Refining a minibinder for a dynein stalk protein

The target is the dynein heavy chain coiled coil stalk domain-containing protein of Puccinia striiformis.

Target sequence: MSVTQSITKKKEADFKLNQILDGCQEAELKQKDLIQIQADLEHQRSFISKCSSVVIRDLADAEPAIKEAQAAVRNIEKRHLKELGTMGSPHEGVKLVMQSVCTILGRGTEDWKAMQGILRNNNFITSIMNFDTAKKVDHALCEKMNNNSLNLPSFNFDSIIQASNAGGPLCKWVIAQVKFSET

Starting binder: SSSSEDEEELEELNQMSIRIIRFFLRRYKRMTDPEEKRKALAEFKSKAGPESLKMFKKEAKEFFQ

The predicted pose of the binder on its target:
């Protein structure tokens, strides 16, 4: 066996040994990760199980309504937004829906033309999609919405959509904000 | 079960824990009596354990920004 052949065989053996050692280290790291994941699962299961079933039920009732309303708003056709954004003399219910949306978003409600400008802003739909209900909707806002808007029998999807195809989903979103915050 | 399934379940439980924490924070913000707030916070923390307390501190910091 030449010196060159002996060096080559040693390099091959060293490579194989390093592969085995790397595999053992990888297995140890994966075992540590699995143990940590299982410990984290146990901790979270314990926390959730200690929470009242009433709290979990309230979250289950209100959060899907927000997600459903956001989906409805996201799916408003551009032509329907344009119709609302160019509507010169709105039905009173449609105007109230826009006033309610703008109030929740913390925007001006001074007149119809100004609110149409807010609706036509390229960030309008994104503002609704990214709206943090838990942080932004407090008791005073809920009380205002209930007293000014939600107390009216016609303030609902089925009534408003007859006057504006974009208004219906927006109305649904307003109701979902208030319902979530009352839970 | 596989580690992939456990990781997916852990993510789901973490999201539920975040939702519960935010539910508490929203109600906590509405409280006006300092003693009621203190008792509610202590009771909530007693349920949480160390990992959920870490999550709570992060969520509370963002919530009250």
């Amino acid at each position: 066996m030449s010196v060159t052949q002996s060096i080559t065989k040693k390099k091959e053996a060293d490579f194989k040994l390093n592969q085995i050692l790397d595999g053992c280290q990888e297995a140890e790291l994966k075992q540590k990760d699995l143990i940590q994941i299982q410990a984290d699962l146990e901790h979270q299961r314990s926390f959730i199980s200690k929470c009242s079933s009433v709290v979990i039920r309230d979250l289950a009732d209100a959060e899907p309504a927000i997600k459903e309303a956001q989906a409805a708003v996201r799916n408003i056709e551009k032509r329907h937004l344009k119709e609302l954004g160019t509507m010169g003399s709105p039905h009173e219910g449609v105007k109230l829906v826009m006033q309610s949306v703008c109030t929740i978003l913390g925007r001006g409600t001074e007149d119809w033309k100004a609110m149409q400008g807010i609706l036509r802003n390229n960030n309008f739909i994104t503002s609704i999609m990214n709206f943090d209900t838990a942080k932004k909707v407090d008791h005073a806002l809920c009380e205002k919405m209930n007293n000014n808007s939600l107390n009216l029998p016609s303030f609902n999807f089925d009534s408003i959509i007859q006057a504006s195809n974009a208004g219906g989903p927006l109305c649904k979103w307003v109701i979902a904000q208030v319902k979530f915050s009352e839970t | 079960s596989s580690s992939s399934e456990d990781e997916e379940e852990l993510e789901e439980l973490n999201q539920m824990s975040i939702r519960i924490i935010r539910f508490f924070l929203r109600r906590y913000k509405r409280m006006t009596d300092p003693e009621e707030k203190r008792k509610a916070l202590a009771e909530f923390k007693s349920k949480a354990g160390p990992e959920s307390l870490k999550m709570f501190k992060k969520e509370a910091k963002e919530f009250f920004q």

All structures and binding changes here are computer predictions, not laboratory measurements.

Problem: How does the binder fare with Asp6Ala + Leu13Phe + Phe44Lys? In helix 1, Asp6 touches target Leu41 and Leu13 touches target Gln44 and Ile48; Phe44, in helix 2, meets target Phe47.

Solution: The mutant underperforms the starting design in silico and has no reliable pose. Disturbed nonpolar packing is plausible, but no single replacement can be blamed.

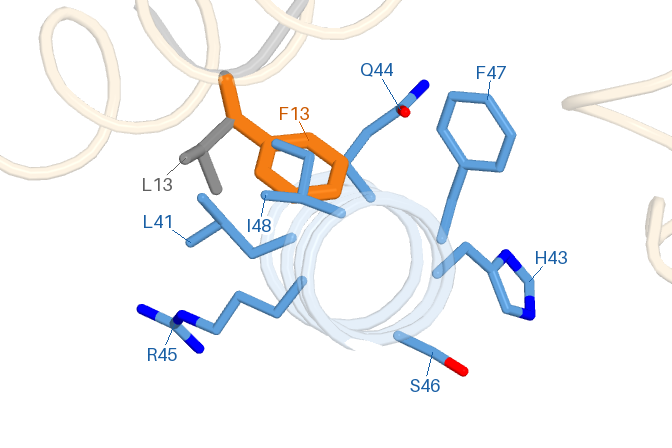
Leu13Phe on the earlier design's pose near target Gln44, Phe47 and Ile48, with the old side chain gray, the new orange and target residues blue. In every panel, a dashed line is a polar contact in that particular model; only those that persist from model to model count as bonds in the text.

Problem: What does Leu13Val do alone, where leucine lies against target Gln44 and Ile48?

Solution: It is predicted to be damaging, and the binder's placement becomes uncertain. The shorter, beta-branched valine probably cannot fill leucine's space.

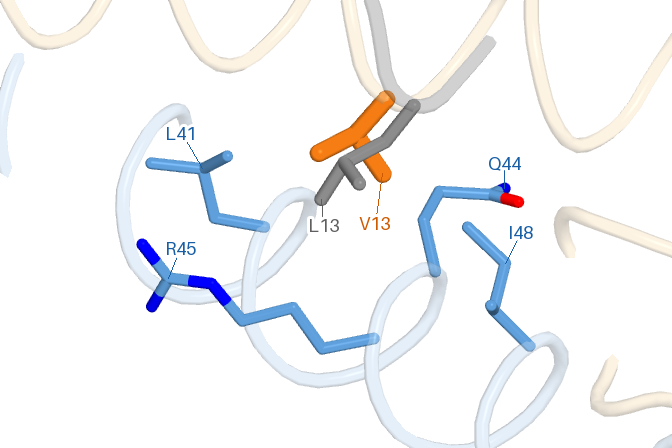
Leu13Val beside target Gln44 and Ile48.

Problem: What follows from Glu51Ser + Ser52Pro, early in helix 3? Glu51 grazes target His43, while Ser52 hydrogen-bonds to target Gln44 and touches Phe47.

Solution: This mutant outperforms the start in silico and becomes the incumbent. Ser51 hydrogen-bonds to target Asp40 and His43, and Pro52 nestles against target His43, Gln44 and Phe47. Removing a negative charge near Asp40 may help, as may proline's fit in a helix's first turn.

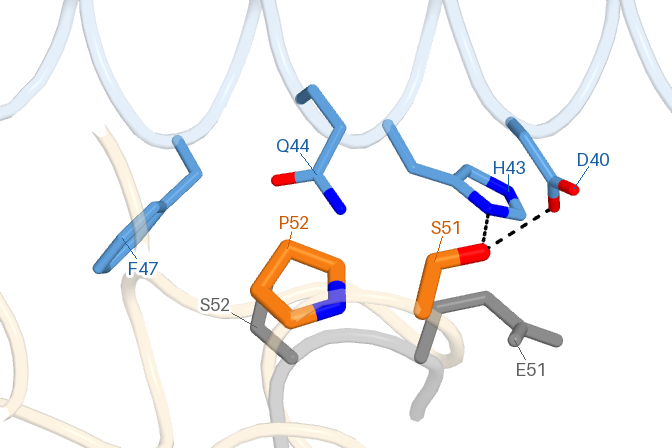
Glu51Ser + Ser52Pro with target Asp40, His43, Gln44 and Phe47.

Problem: Leu53, in helix 3, has no lasting contact with the target. What is the effect of Leu53Lys?

Solution: It is predicted to be severely damaging, leaving no dependable pose. Target contacts do not explain this; the leucine may support the binder's own fold.

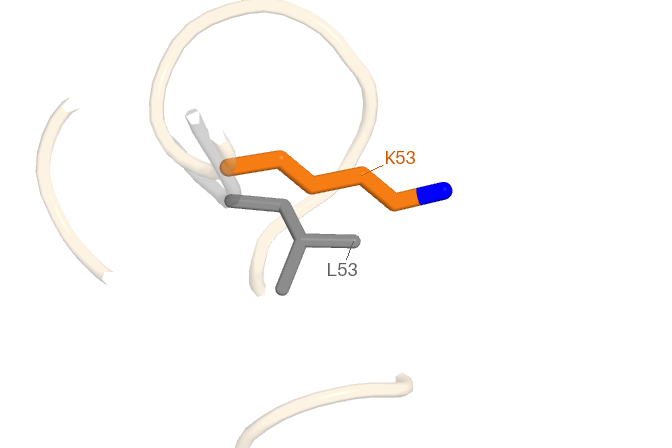
Leu53Lys on the earlier design's pose, with no target residue close enough to draw.

Problem: How does Met55Ala compare, given that this helix 3 methionine only brushes target Gln44?

Solution: It is predicted to be tolerated, without displacing the incumbent. Ala55 makes no persistent target contact, suggesting that the methionine adds little to the interface.

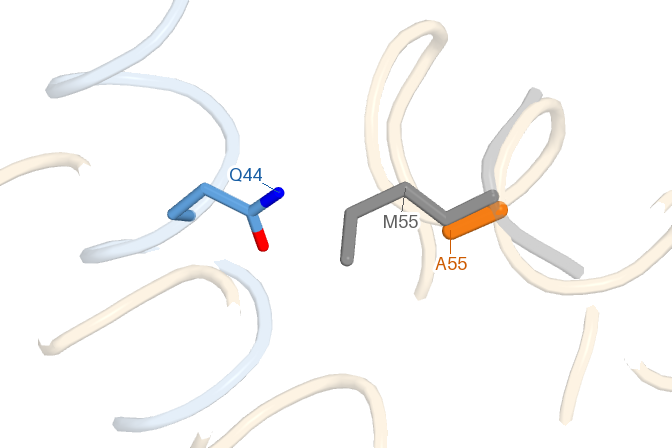
Met55Ala near target Gln44.

Problem: Ala48, in helix 2, rests on target Phe47. What happens with Ala48Lys?

Solution: The mutant underperforms badly in silico and cannot be placed with confidence. Burying a charge at this nonpolar contact is a likely cause.

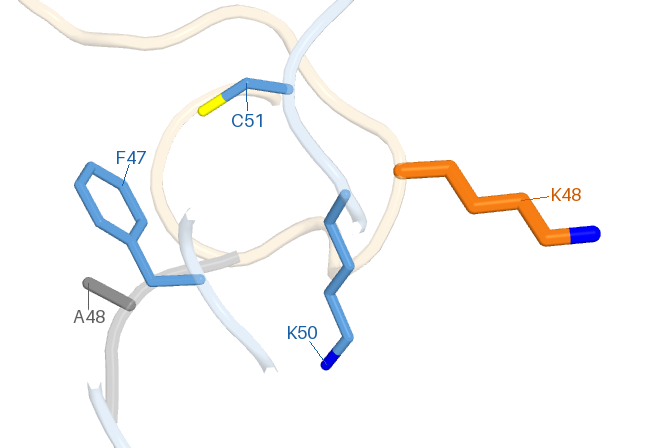
Ala48Lys on the earlier design's pose, near target Phe47, Lys50 and Cys51.

Problem: What comes of Leu10Phe + Glu62His? Leu10, in helix 1, sits against target Asp40 and Leu41; Glu62, in helix 3, skims target Lys135.

Solution: The pair is predicted to be very damaging, and no credible pose emerges. The phenyl ring may crowd the target helix, or losing the acid near Lys135 may matter.

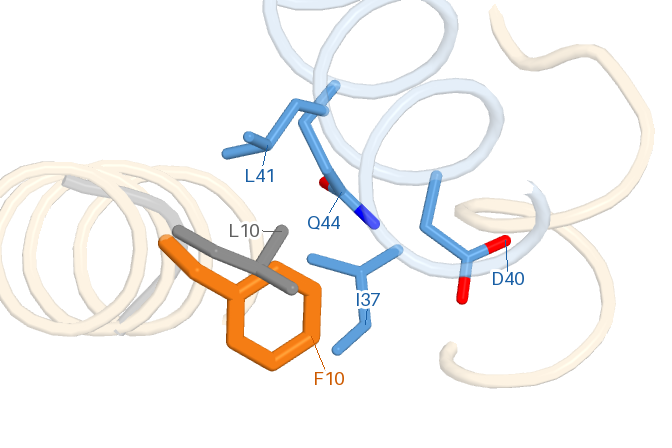
Leu10Phe among target Ile37, Asp40, Leu41 and Gln44.

Problem: How does Asp6Tyr + Arg26Val perform? Asp6 touches target Leu41, and Arg26, further along helix 1, lies on target Ala134 and Phe180.

Solution: It underperforms in silico. Tyr6 adds contact with target Leu34, but Val26 keeps only Ala134, and binder Ser51 trades its hydrogen bonds to target Asp40 and His43 for one to Gln44. Losing arginine's reach may outweigh the added packing.

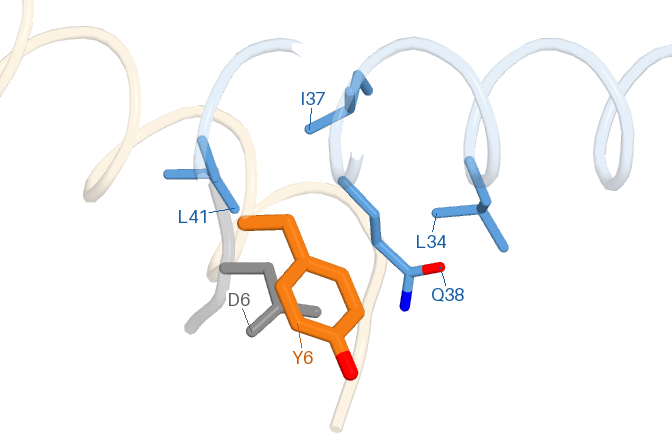
Asp6Tyr with target Leu34, Ile37, Gln38 and Leu41.

Problem: Phe23, in helix 1, contacts target Val55, Leu59 and Thr183. What does Phe23Tyr do?

Solution: This replacement is predicted to be advantageous and joins the incumbent. The ring stays on Val55 and Leu59, and Tyr23 now hydrogen-bonds to target Asp58. The hydroxyl probably helps by finding a polar partner at the edge of a nonpolar patch.

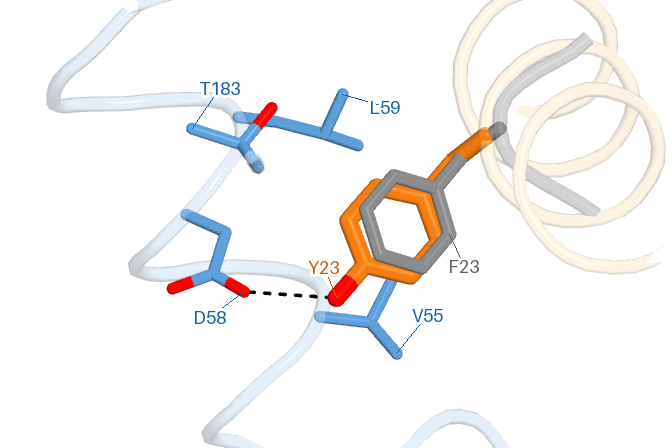
Phe23Tyr with target Val55, Asp58, Leu59 and Thr183.

Problem: What is the result of Asn14Asp + Arg19Asn in helix 1? Asn14 hydrogen-bonds to target Gln44; Arg19 touches target Leu59 and forms a salt bridge with Glu63.

Solution: Together they are predicted to be damaging. Asp14 still bonds to Gln44, while Asn19 keeps Leu59 but offers Glu63 only a hydrogen bond. The lost charge pairing is a likely cost, though it is not tested alone.

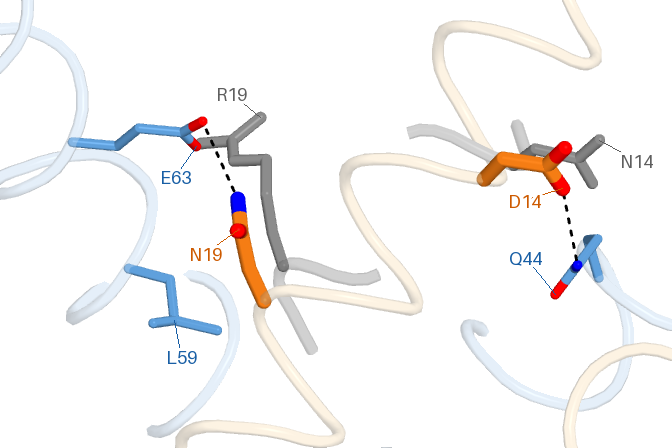
Asn14Asp + Arg19Asn with target Gln44, Leu59 and Glu63.

Problem: How does Glu9Phe + Phe44Trp + Ser51Met fare? Glu9, in helix 1, touches target Leu41 and pairs with Arg45. Phe44 meets target Phe47, and Ser51 touches target His43 and here hydrogen-bonds to Gln44.

Solution: In silico, the mutant underperforms the incumbent. Phe9 keeps Leu41, Trp44 keeps Phe47, and Met51 lies on target Asp40 and Gln44. The salt bridge and serine's hydrogen bond vanish, and extra bulk apparently does not compensate.

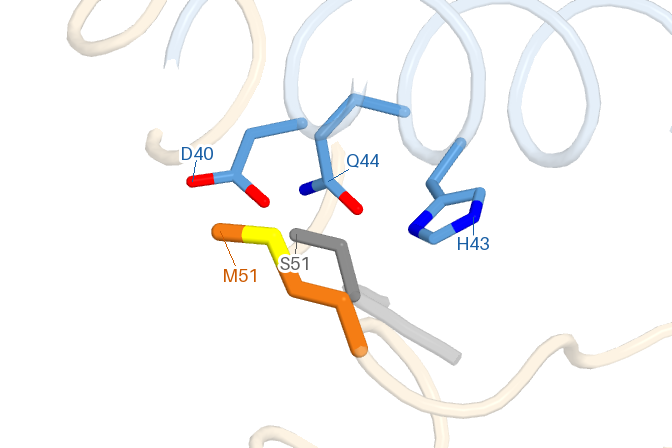
Ser51Met near target Asp40, His43 and Gln44.

Problem: What about Ser3Glu + Leu41Ile + Ala48Met? Ser3, early in helix 1, grazes target Leu34; in helix 2, binder Leu41 has no regular target contact and Ala48 rests on target Phe47.

Solution: The set is predicted to be tolerated, with no clear gain, so the incumbent stays. Glu3 leans on Leu34, Ile41 remains off the interface, and Met48 touches Phe47. Since methionine fits here, lysine's earlier trouble probably lies more in charge than size.

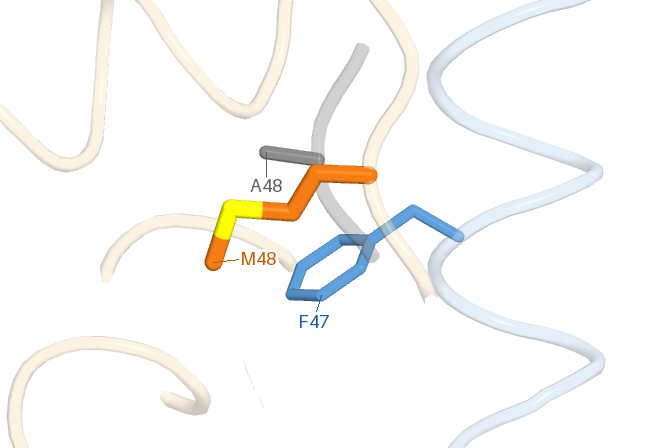
Ala48Met beside target Phe47.

Problem: What does Leu13Thr + Pro52Lys do? Leu13 contacts target Gln44 and Ile48, and Pro52 contacts target His43, Gln44 and Phe47.

Solution: The mutant underperforms by a wide margin in silico. Thr13 keeps both neighbors and even hydrogen-bonds to Gln44, but Lys52 and binder Pro50 both lose His43. A new hydrogen bond seems a poor trade for leucine's bulk and proline's rigidity.

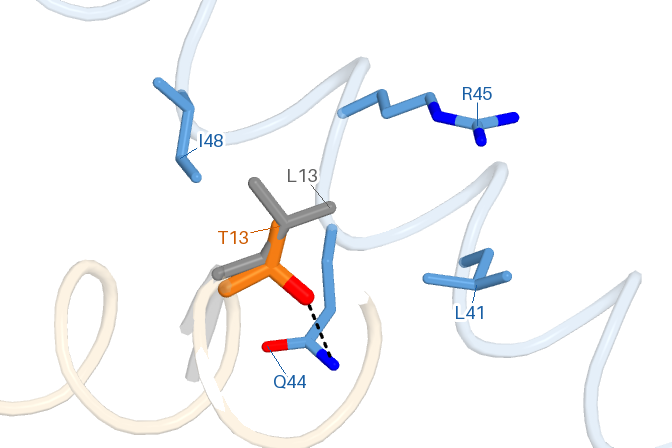
Leu13Thr with target Leu41, Gln44, Arg45 and Ile48.

Problem: How does Glu62Asp + Phe63Leu compare, at the end of helix 3? Glu62 skims target Lys135, and Phe63 lies on target Ala134 and Lys135.

Solution: The mutant is predicted to be about level with the incumbent and is not kept. Asp62 only brushes Lys135, and Leu63 only brushes Ala134, so the ring's packing appears dispensable.

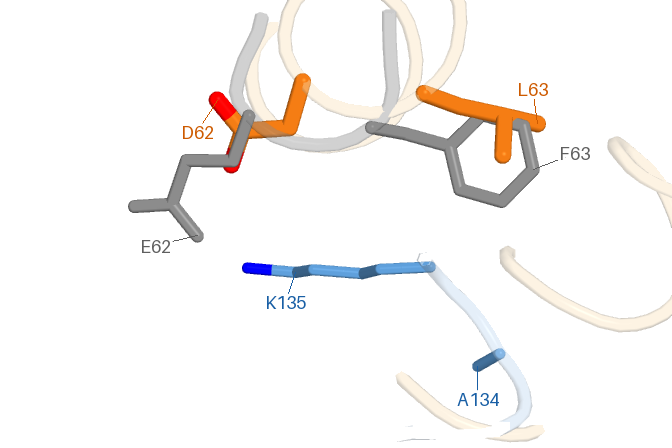
Glu62Asp + Phe63Leu near target Ala134 and Lys135.

Problem: What follows from Ser3Glu + Arg22Phe + Met55Ile? Ser3 grazes target Leu34, Met55 grazes target Gln44, and Arg22, in helix 1, has no stable target partner in the incumbent.

Solution: The mutant greatly outperforms the incumbent in silico and takes its place. Glu3 forms a salt bridge with target Lys30 and touches Leu34, Phe22 covers target Ala134 and Lys135, and Ile55 stays marginal. Binder Arg26 gains hydrogen bonds to target Thr183 and the Ala134 backbone. Phe22's new packing is a plausible contributor, since Glu3 appeared earlier in a neutral mutant, but no replacement is isolated.

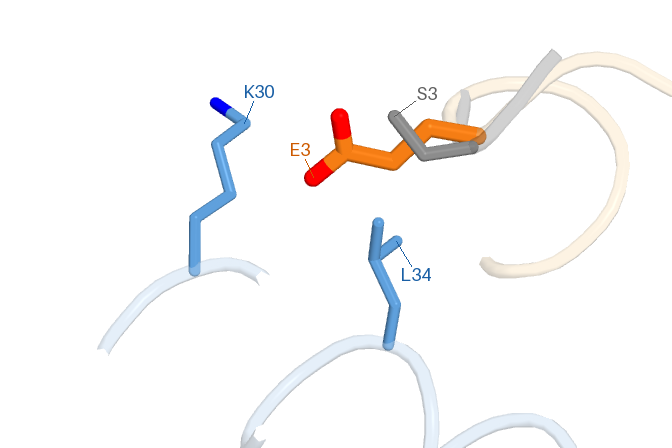
Ser3Glu with target Lys30 and Leu34.

Problem: What is the effect of Leu13Thr + Ile20Val? Leu13 meets target Gln44 and Ile48, while Ile20, midway along helix 1, touches target Phe47, Cys51, Val55 and Ile56.

Solution: The prediction is that they are highly damaging, with no trustworthy pose. Both shrink central side chains and probably leave gaps. Thr13 also featured in an earlier large drop, so Val20's share is unclear.

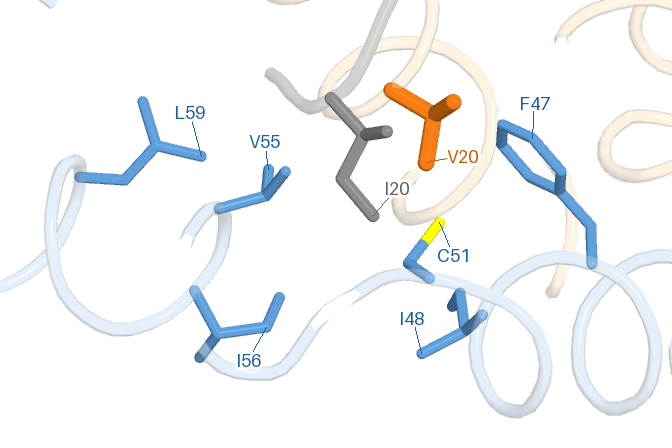
Ile20Val on the earlier design's pose, near target Phe47, Cys51, Val55 and Ile56.

Problem: How does Ala48Met + Phe56Trp perform? Ala48 rests on target Phe47; Phe56, in helix 3, makes no sustained target contact.

Solution: It underperforms in silico. Met48 still touches Phe47 and Trp56 stays off the target, but binder Glu62 loses a salt bridge to target Lys135 and binder Arg30 a hydrogen bond to the target Ser181 backbone. As Met48 was tolerated before, tryptophan may be disturbing the binder's fold.

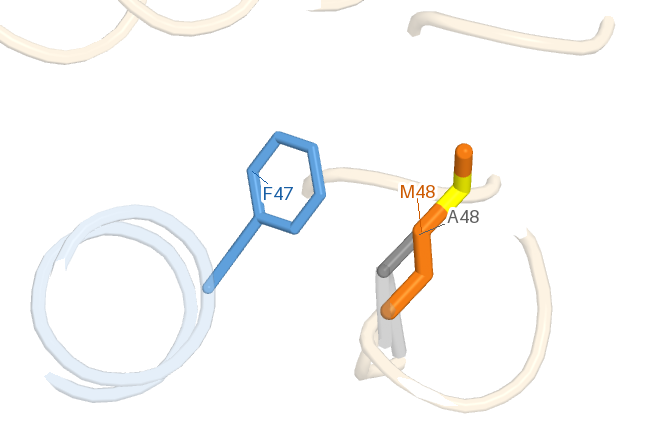
Ala48Met against target Phe47.

The best design carries Ser3Glu + Arg22Phe + Phe23Tyr + Glu51Ser + Ser52Pro + Met55Ile. It far outperforms the start in silico, and its interface is predicted with confidence.

Final binder: SSESEDEEELEELNQMSIRIIFYFLRRYKRMTDPEEKRKALAEFKSKAGPSPLKIFKKEAKEFFQ

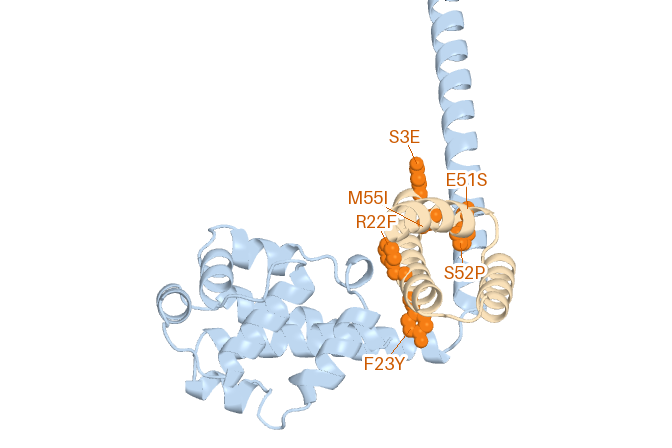
The final complex, with the target pale blue, the binder pale orange and side chains that differ from the start as orange spheres.

The predictions favor a binder whose first helix lays well-fitted nonpolar side chains along the target: Leu10 on target Ile37 and Leu41, Leu13 on target Ile48, and Ile20 on target Phe47, Val55 and Ile56. They favor aromatic rings at binder 22, over target Ala134 and Lys135, and at 23, where a hydroxyl can reach target Asp58. Target His43 and Phe47 suit compact Ser51 and Pro52, with uncharged residues at binder 44 and 48.

Around this core, the favored design pairs binder Glu3, Glu9 and Arg19 with target Lys30, Arg45 and Glu63, and keeps long arginines at 26 and 30 to reach the target's C-terminal residues. Binder positions 55 and 63 look forgiving. The predictions argue against shortening Leu13 or putting lysine at 48 or 53 and, less certainly because these replacements came in combination, against trading salt bridges for bulk or enlarging Leu10 or Phe56.